Researcher: The target is small ribosomal subunit protein bS6 from Verrucomicrobiota.

Target sequence: MKHYESTFILDIQGKEDGVDAAIADIKSTIEALGGKVSGTQRMDRRKFERQAGKLDHGYYLGVSFQLAPTKLGELKAKFQFDERVYRQYHLAKESKPAPTAA

Starting minibinder: SEENRSTLRSLIAFLREIIREAEEAGEDNEDIISDAESLIRVIFEFVRENGEDEGFLKELDNYEDAEVSYNTDDPYERLEYVREVLERLESQ

Predicted complex (target, then binder):
């Protein structure tokens, strides 16, 4: 298991309830792969200064989780085809005596 | 806070990856550069909302004011600009 901190840019077309659905799906997918979500951070809807592809606005979401490194590719692939996810980035955190939940 | 610092570090790492993608894409990189510019604004807003360093906040205002509203449409110059911002963010 490694600790990850990932950033998702969501295209929710102004439907803020879609953020909750996307978070739930991300959590469920991580858990189905044997991982554990330790936290989420919502970074509000942001208007792009320039159009990002065809997207005028993005919702930035941070997710902290544990997952086996061999499963990260499956997580990426799941959301690569999800129209709600404009971009995703997965950062592996360095090992520390972390305050990990039991 | 530690969670905010960890989030900021993650956003900066994300910016680095988008910039690397833009450099690797070559001629068709304008949309990728635009993504980097948008993430820079998200980072600046995040730092302002968590307001821990007034000197750094002033510096960010200067970068935001000088961003693409005064720059050419030349993707090379825009890429140089986002790289300069990344280097500054990483030096903090």

Modeller: All structures and binding outcomes here are computed predictions, not measurements.

Researcher: What do S10R and S38Y do? The binder's Ser10, in helix 1, hydrogen-bonds to target Glu5, and its Ser38, in helix 2, rests against target Phe48.

Modeller: The variant ranks far lower than the starting design, with no reliable placement on the target. Two small side chains become bulky ones, so crowding is plausible, though either change could be responsible.

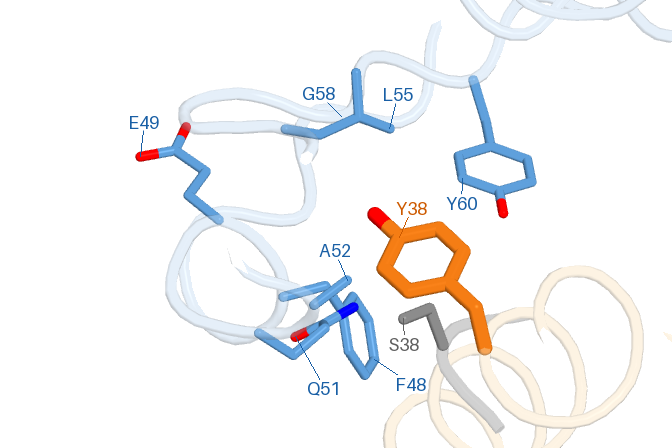
S38Y near target Phe48, Ala52 and Leu55, with the old side chain gray, the new one orange and target residues blue. Each close-up shows one of several predicted models, with close polar atoms joined by dashes; some don't hold up in repeat predictions, and the text doesn't count them.

Researcher: What about F14H with R41L? Binder Phe14, in helix 1, lies against the target's strand residues Thr7, Ile9, Arg87 and Tyr89. Binder Arg41, in helix 2, forms a salt bridge with target Glu49.

Modeller: This also ranks far lower, and its pose is uncertain. Histidine is smaller and more polar than phenylalanine, perhaps a poor match for that patch, while leucine cannot form a salt bridge.

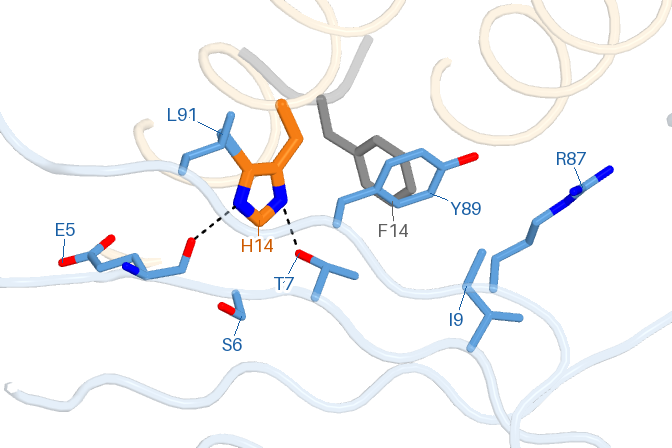
F14H with target Thr7, Ile9, Arg87 and Tyr89.

Researcher: And D35N with L39M, both in helix 2? Binder Asp35 hydrogen-bonds to target Tyr86 and pairs with target Arg87, while binder Leu39 contacts target Tyr60.

Modeller: They rank far lower, with no dependable docking. Asparagine lacks the charge that complements the target's arginine, and methionine is more flexible than leucine. Either might loosen the fit.

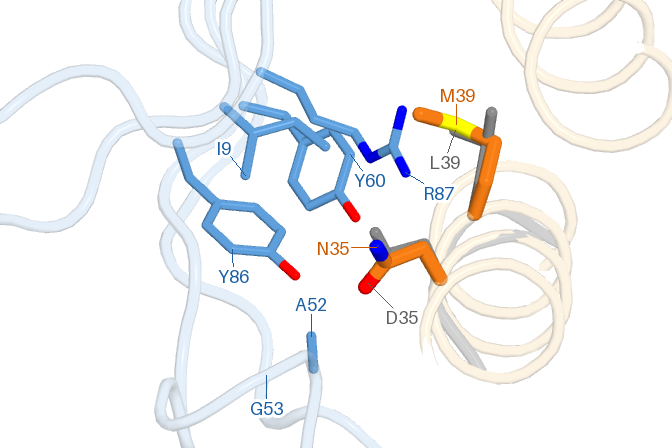
D35N and L39M, laid onto the earlier design's pose, near target Tyr60, Tyr86 and Arg87.

Researcher: How do T7A and V42F fare? The binder's Thr7, in helix 1, hydrogen-bonds to target Gln41 and touches target Met43. Its Val42, in helix 2, meets target Arg46 and Tyr60.

Modeller: The pair ranks higher and becomes the best design so far. Ala7 only grazes its old partners, while Phe42 sits against target Met43 and Tyr60. The binder shifts, and its Arg41 gains a salt bridge to target Asp56. The ring probably covers this hydrophobic surface better than valine, though the alanine may also help by allowing the shift.

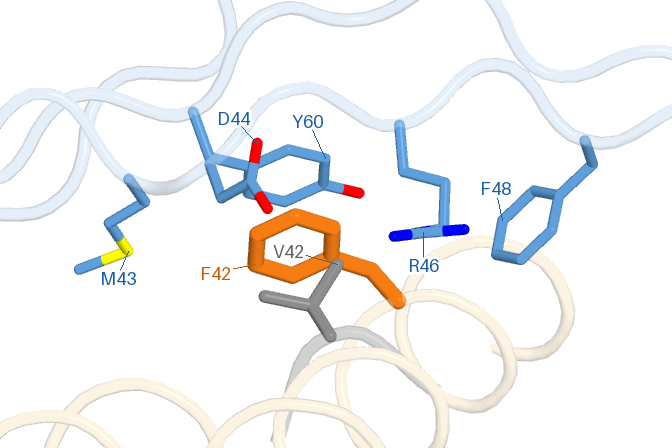
V42F with target Met43, Arg46, Phe48 and Tyr60.

Researcher: Keeping those, what do S6R and R41E do? The binder's Ser6, in helix 1, hydrogen-bonds to target Glu5. Its Arg41 now touches target Phe48 as well as bridging to Asp56.

Modeller: That variant ranks lower. Arg6 forms a salt bridge with target Glu5 but approaches the positive target Lys93, and binder Ser10 loses its hydrogen bond. Glu41 only brushes target Arg50. The new charge pair apparently fails to offset these costs.

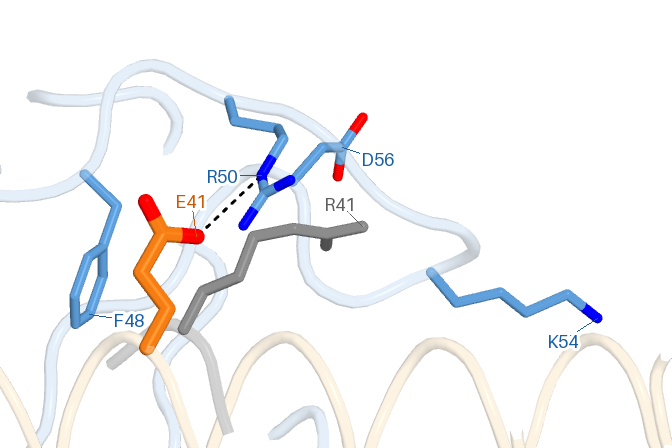
R41E with target Phe48, Arg50 and Asp56.

Researcher: Suppose R41E, at that same bridging position, comes with S38A. Since the shift, binder Ser38 hydrogen-bonds to target Asp56.

Modeller: Again the result ranks lower. Ala38 has faint contact with target Ala52 and Tyr60, and Glu41 with target Arg50 and Gln51. Both polar links to target Asp56 disappear, which likely explains the drop.

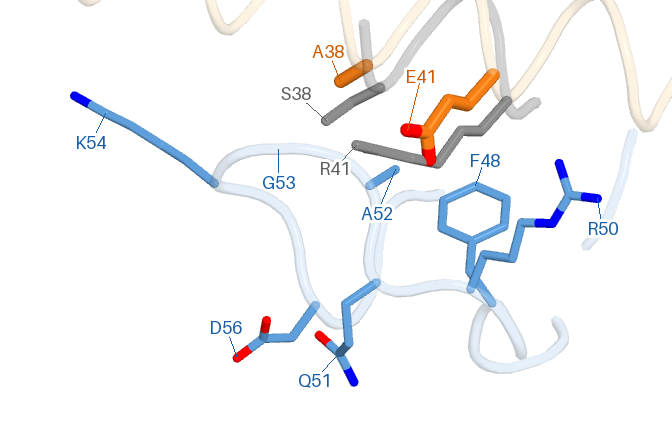
S38A and R41E near target Arg50, Ala52 and Asp56.

Researcher: What about I18D with S38Y? Binder Ile18, in helix 1, leans on target Arg87, and binder Ser38 has that bond to target Asp56.

Modeller: These rank far lower, without a trustworthy pose. Aspartate might seem suited to arginine, but it removes nonpolar contact and adds charge near the binder's acidic Glu21 and Asp35. Tyrosine may also be too large at 38.

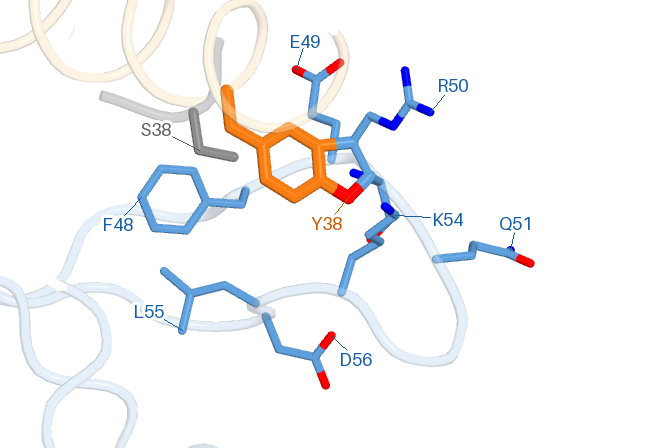
S38Y near target Phe48, Leu55 and Asp56.

Researcher: And S10A with F14I? Binder Ser10 bonds to target Glu5, and binder Phe14 covers target Thr7, Ile9, Arg87 and Tyr89.

Modeller: The design ranks far lower. Ala10 still touches target Glu5, but Ile14 reaches only target Tyr89 and Leu91. The binder moves, its Ile18 trades target Arg87 for Tyr89, and the bridge to target Asp56 breaks. Hydrophobicity alone seems insufficient at 14, where a broad ring may be needed, although the alanine could contribute.

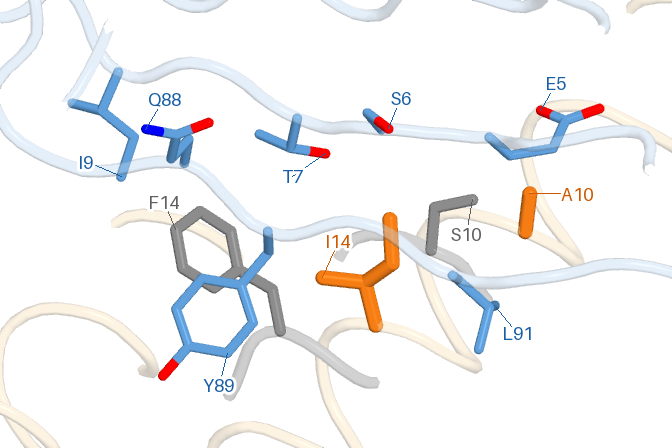
F14I and S10A with target Glu5, Thr7, Ile9, Tyr89 and Leu91.

Researcher: What if S10R replaces that Glu5-binding serine alongside E17D? Binder Glu17, in helix 1, rests on target Tyr89.

Modeller: It ranks far lower. Arg10 gains a salt bridge to target Glu5 and a hydrogen bond to target Gln41, and Asp17 still meets Tyr89. However, binder Ala13 leaves target Leu91, and binder Arg41 loses target Asp56. Accommodating the long arginine may disturb the fit elsewhere, and aspartate is less comfortable in a helix than glutamate.

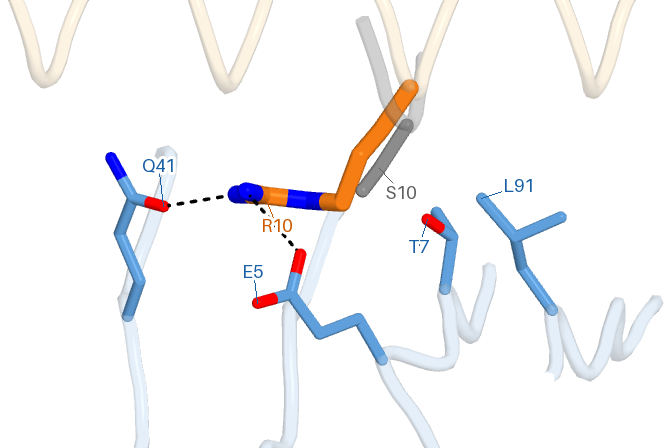
S10R with target Glu5, Thr7, Gln41 and Leu91.

Researcher: How about I32A and R41H in helix 2? Binder Ile32 just skims target Arg87, while binder Arg41 engages target Phe48 and Asp56.

Modeller: This one ranks lower. Ala32 remains marginal, His41 scarcely reaches target Gln51, and binder Leu11 loses target Met43. Shorter and mostly neutral, histidine is probably a poor substitute in the salt bridge.

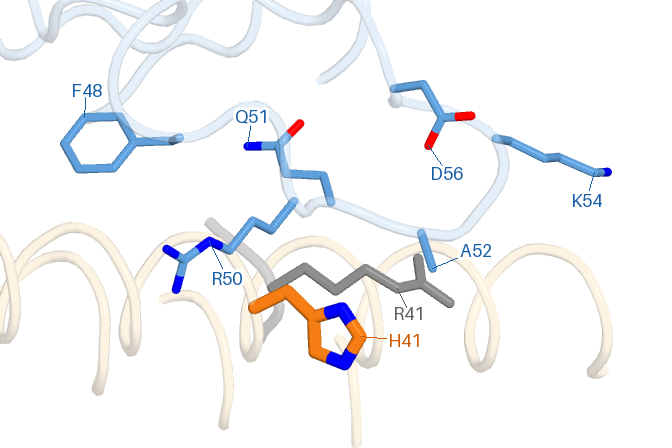
R41H with target Phe48, Gln51 and Asp56.

Researcher: What happens with L39Q and E45I? Binder Leu39 sits against target Tyr60, and binder Glu45, further along helix 2, lightly touches target Phe48.

Modeller: The combination ranks far lower, and no convincing pose emerges. Glutamine puts a polar amide where leucine met an aromatic ring, a plausible cost, but the isoleucine's share is unknown.

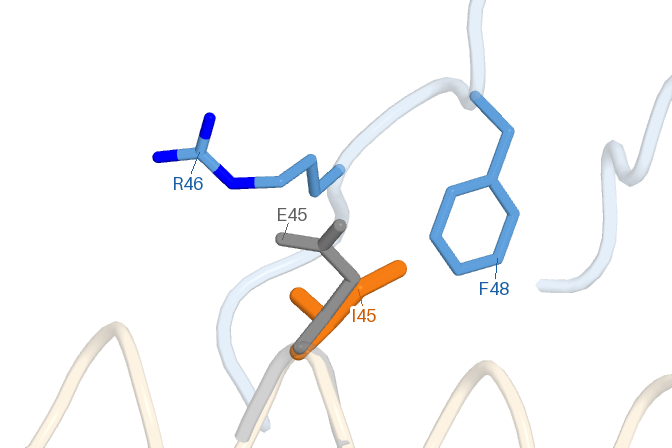
E45I, laid onto the earlier design's pose, near target Arg46 and Phe48.

Researcher: And F42Y with E45D? Binder Phe42 contacts target Met43 and Tyr60, while binder Glu45 is at the edge of target Phe48.

Modeller: Conservative as they look, they rank far lower. Both new residues keep the same partners, and only binder Leu11's contact with target Met43 is lost. The contacts don't explain so large a fall. An awkwardly buried hydroxyl or a less stable helix is possible.

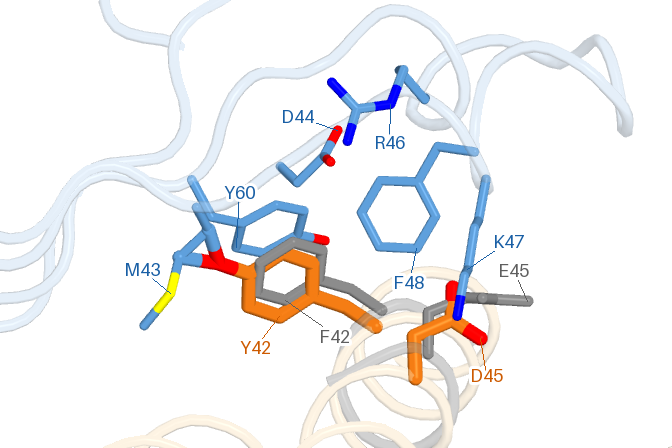
F42Y and E45D with target Met43, Phe48 and Tyr60.

Researcher: What do S10V and S91A give? Binder Ser10 has its hydrogen bond to target Glu5, and binder Ser91, in helix 4, has no consistent contact with the target.

Modeller: The variant ranks higher, so both changes join the best design so far. Val10 nestles against target Glu5, Tyr89 and Leu91, though binder Leu11 loses target Met43. Ala91 stays clear of the interface. Valine plausibly suits the site by reaching nonpolar surface that serine and alanine miss, without arginine's length. A helix-stabilizing effect of Ala91 can't be excluded.

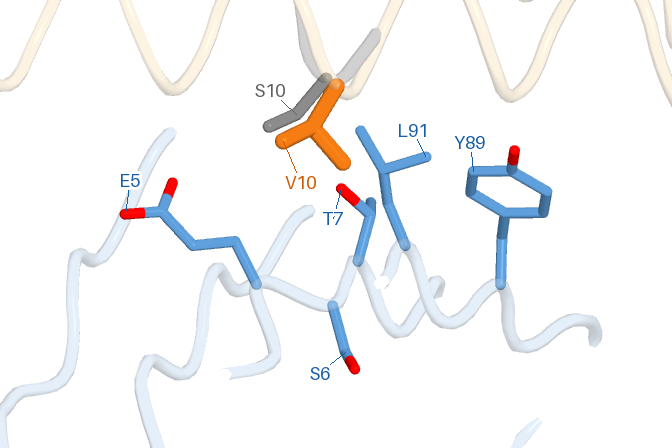
S10V with target Glu5, Tyr89 and Leu91.

Researcher: With those in place, how do S6R and R41E behave? Binder Ser6 still bonds to target Glu5, and binder Arg41 pairs with target Asp56.

Modeller: They rank lower here too. Arg6 now hardly meets target Glu5, and Glu41 only grazes target Ala52. Two polar interactions go unreplaced, and a negative side chain near Asp56 is probably unwelcome.

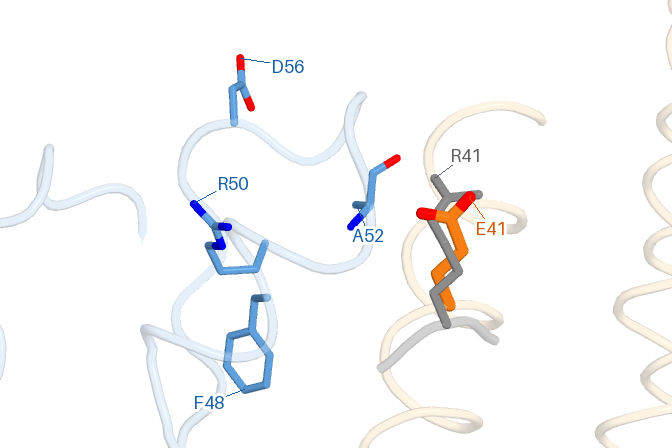
R41E with target Arg50, Ala52 and Asp56.

Researcher: What about F14N with R41Y? Binder Phe14 still spans target Thr7, Ile9, Arg87 and Tyr89, and binder Arg41 holds target Asp56.

Modeller: That ranks far lower, with the binder's placement unresolved. Asparagine gives up the large nonpolar ring and tyrosine gives up the charge, so two likely anchors go at once.

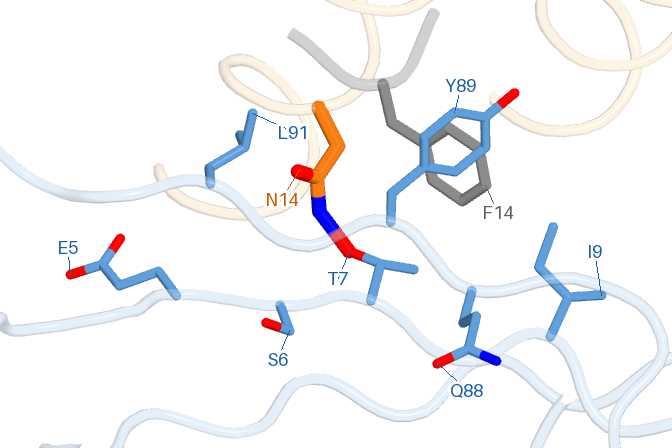
F14N with target Thr7, Ile9, Tyr89 and Leu91.

Researcher: And I18Q with F42V? Binder Ile18 touches target Arg87, and binder Phe42 now lies among target Met43, Phe48 and Tyr60.

Modeller: Together they rank far lower. Gln18 makes no lasting contact, and Val42 returns to target Arg46 and Tyr60. The binder shifts, regaining a salt bridge from its Glu37 to target Arg50, but its Phe14 and Glu21 both lose target Arg87. This fits a role for both original hydrophobic side chains in seating the helices, without separating their effects.

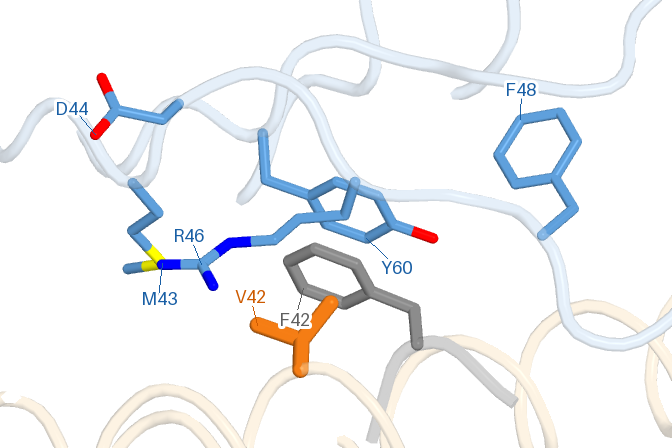
F42V with target Met43, Arg46, Phe48 and Tyr60.

Researcher: Which design is best overall?

Modeller: The one carrying T7A, S10V, V42F and S91A. It ranks far higher than the start, and its interface is predicted with confidence.

Final sequence: SEENRSALRVLIAFLREIIREAEEAGEDNEDIISDAESLIRFIFEFVRENGEDEGFLKELDNYEDAEVSYNTDDPYERLEYVREVLERLEAQ

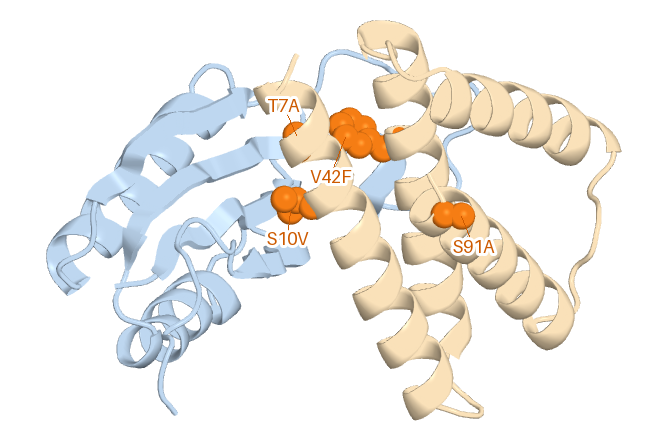
The whole final complex, with the target pale blue, the binder pale orange and side chains that differ from the start as orange spheres.

Researcher: What does this target want from a binder?

Modeller: The predictions favor two helices presenting well-fitted hydrophobic side chains, though changes came in pairs, so each preference is an inference. In binder helix 1, that means valine at 10 against target Tyr89 and Leu91, phenylalanine at 14 over target Thr7, Ile9, Arg87 and Tyr89, and isoleucine at 18 beside Arg87. In helix 2, it means leucine at 39 against target Tyr60 and phenylalanine at 42 among target Met43, Phe48 and Tyr60.

Around these, the favored design has binder Asp35 and Glu21 pairing with target Arg87, binder Arg41 pairing with target Asp56, and binder Ser6 bonding to target Glu5. The predictions argue against arginine at binder positions 6 and 10, tyrosine at 38, smaller or more polar residues at 14, 18, 39 and 42, and losing the charge at 35 or 41. A new salt bridge is not expected to strengthen binding if the surrounding fit suffers.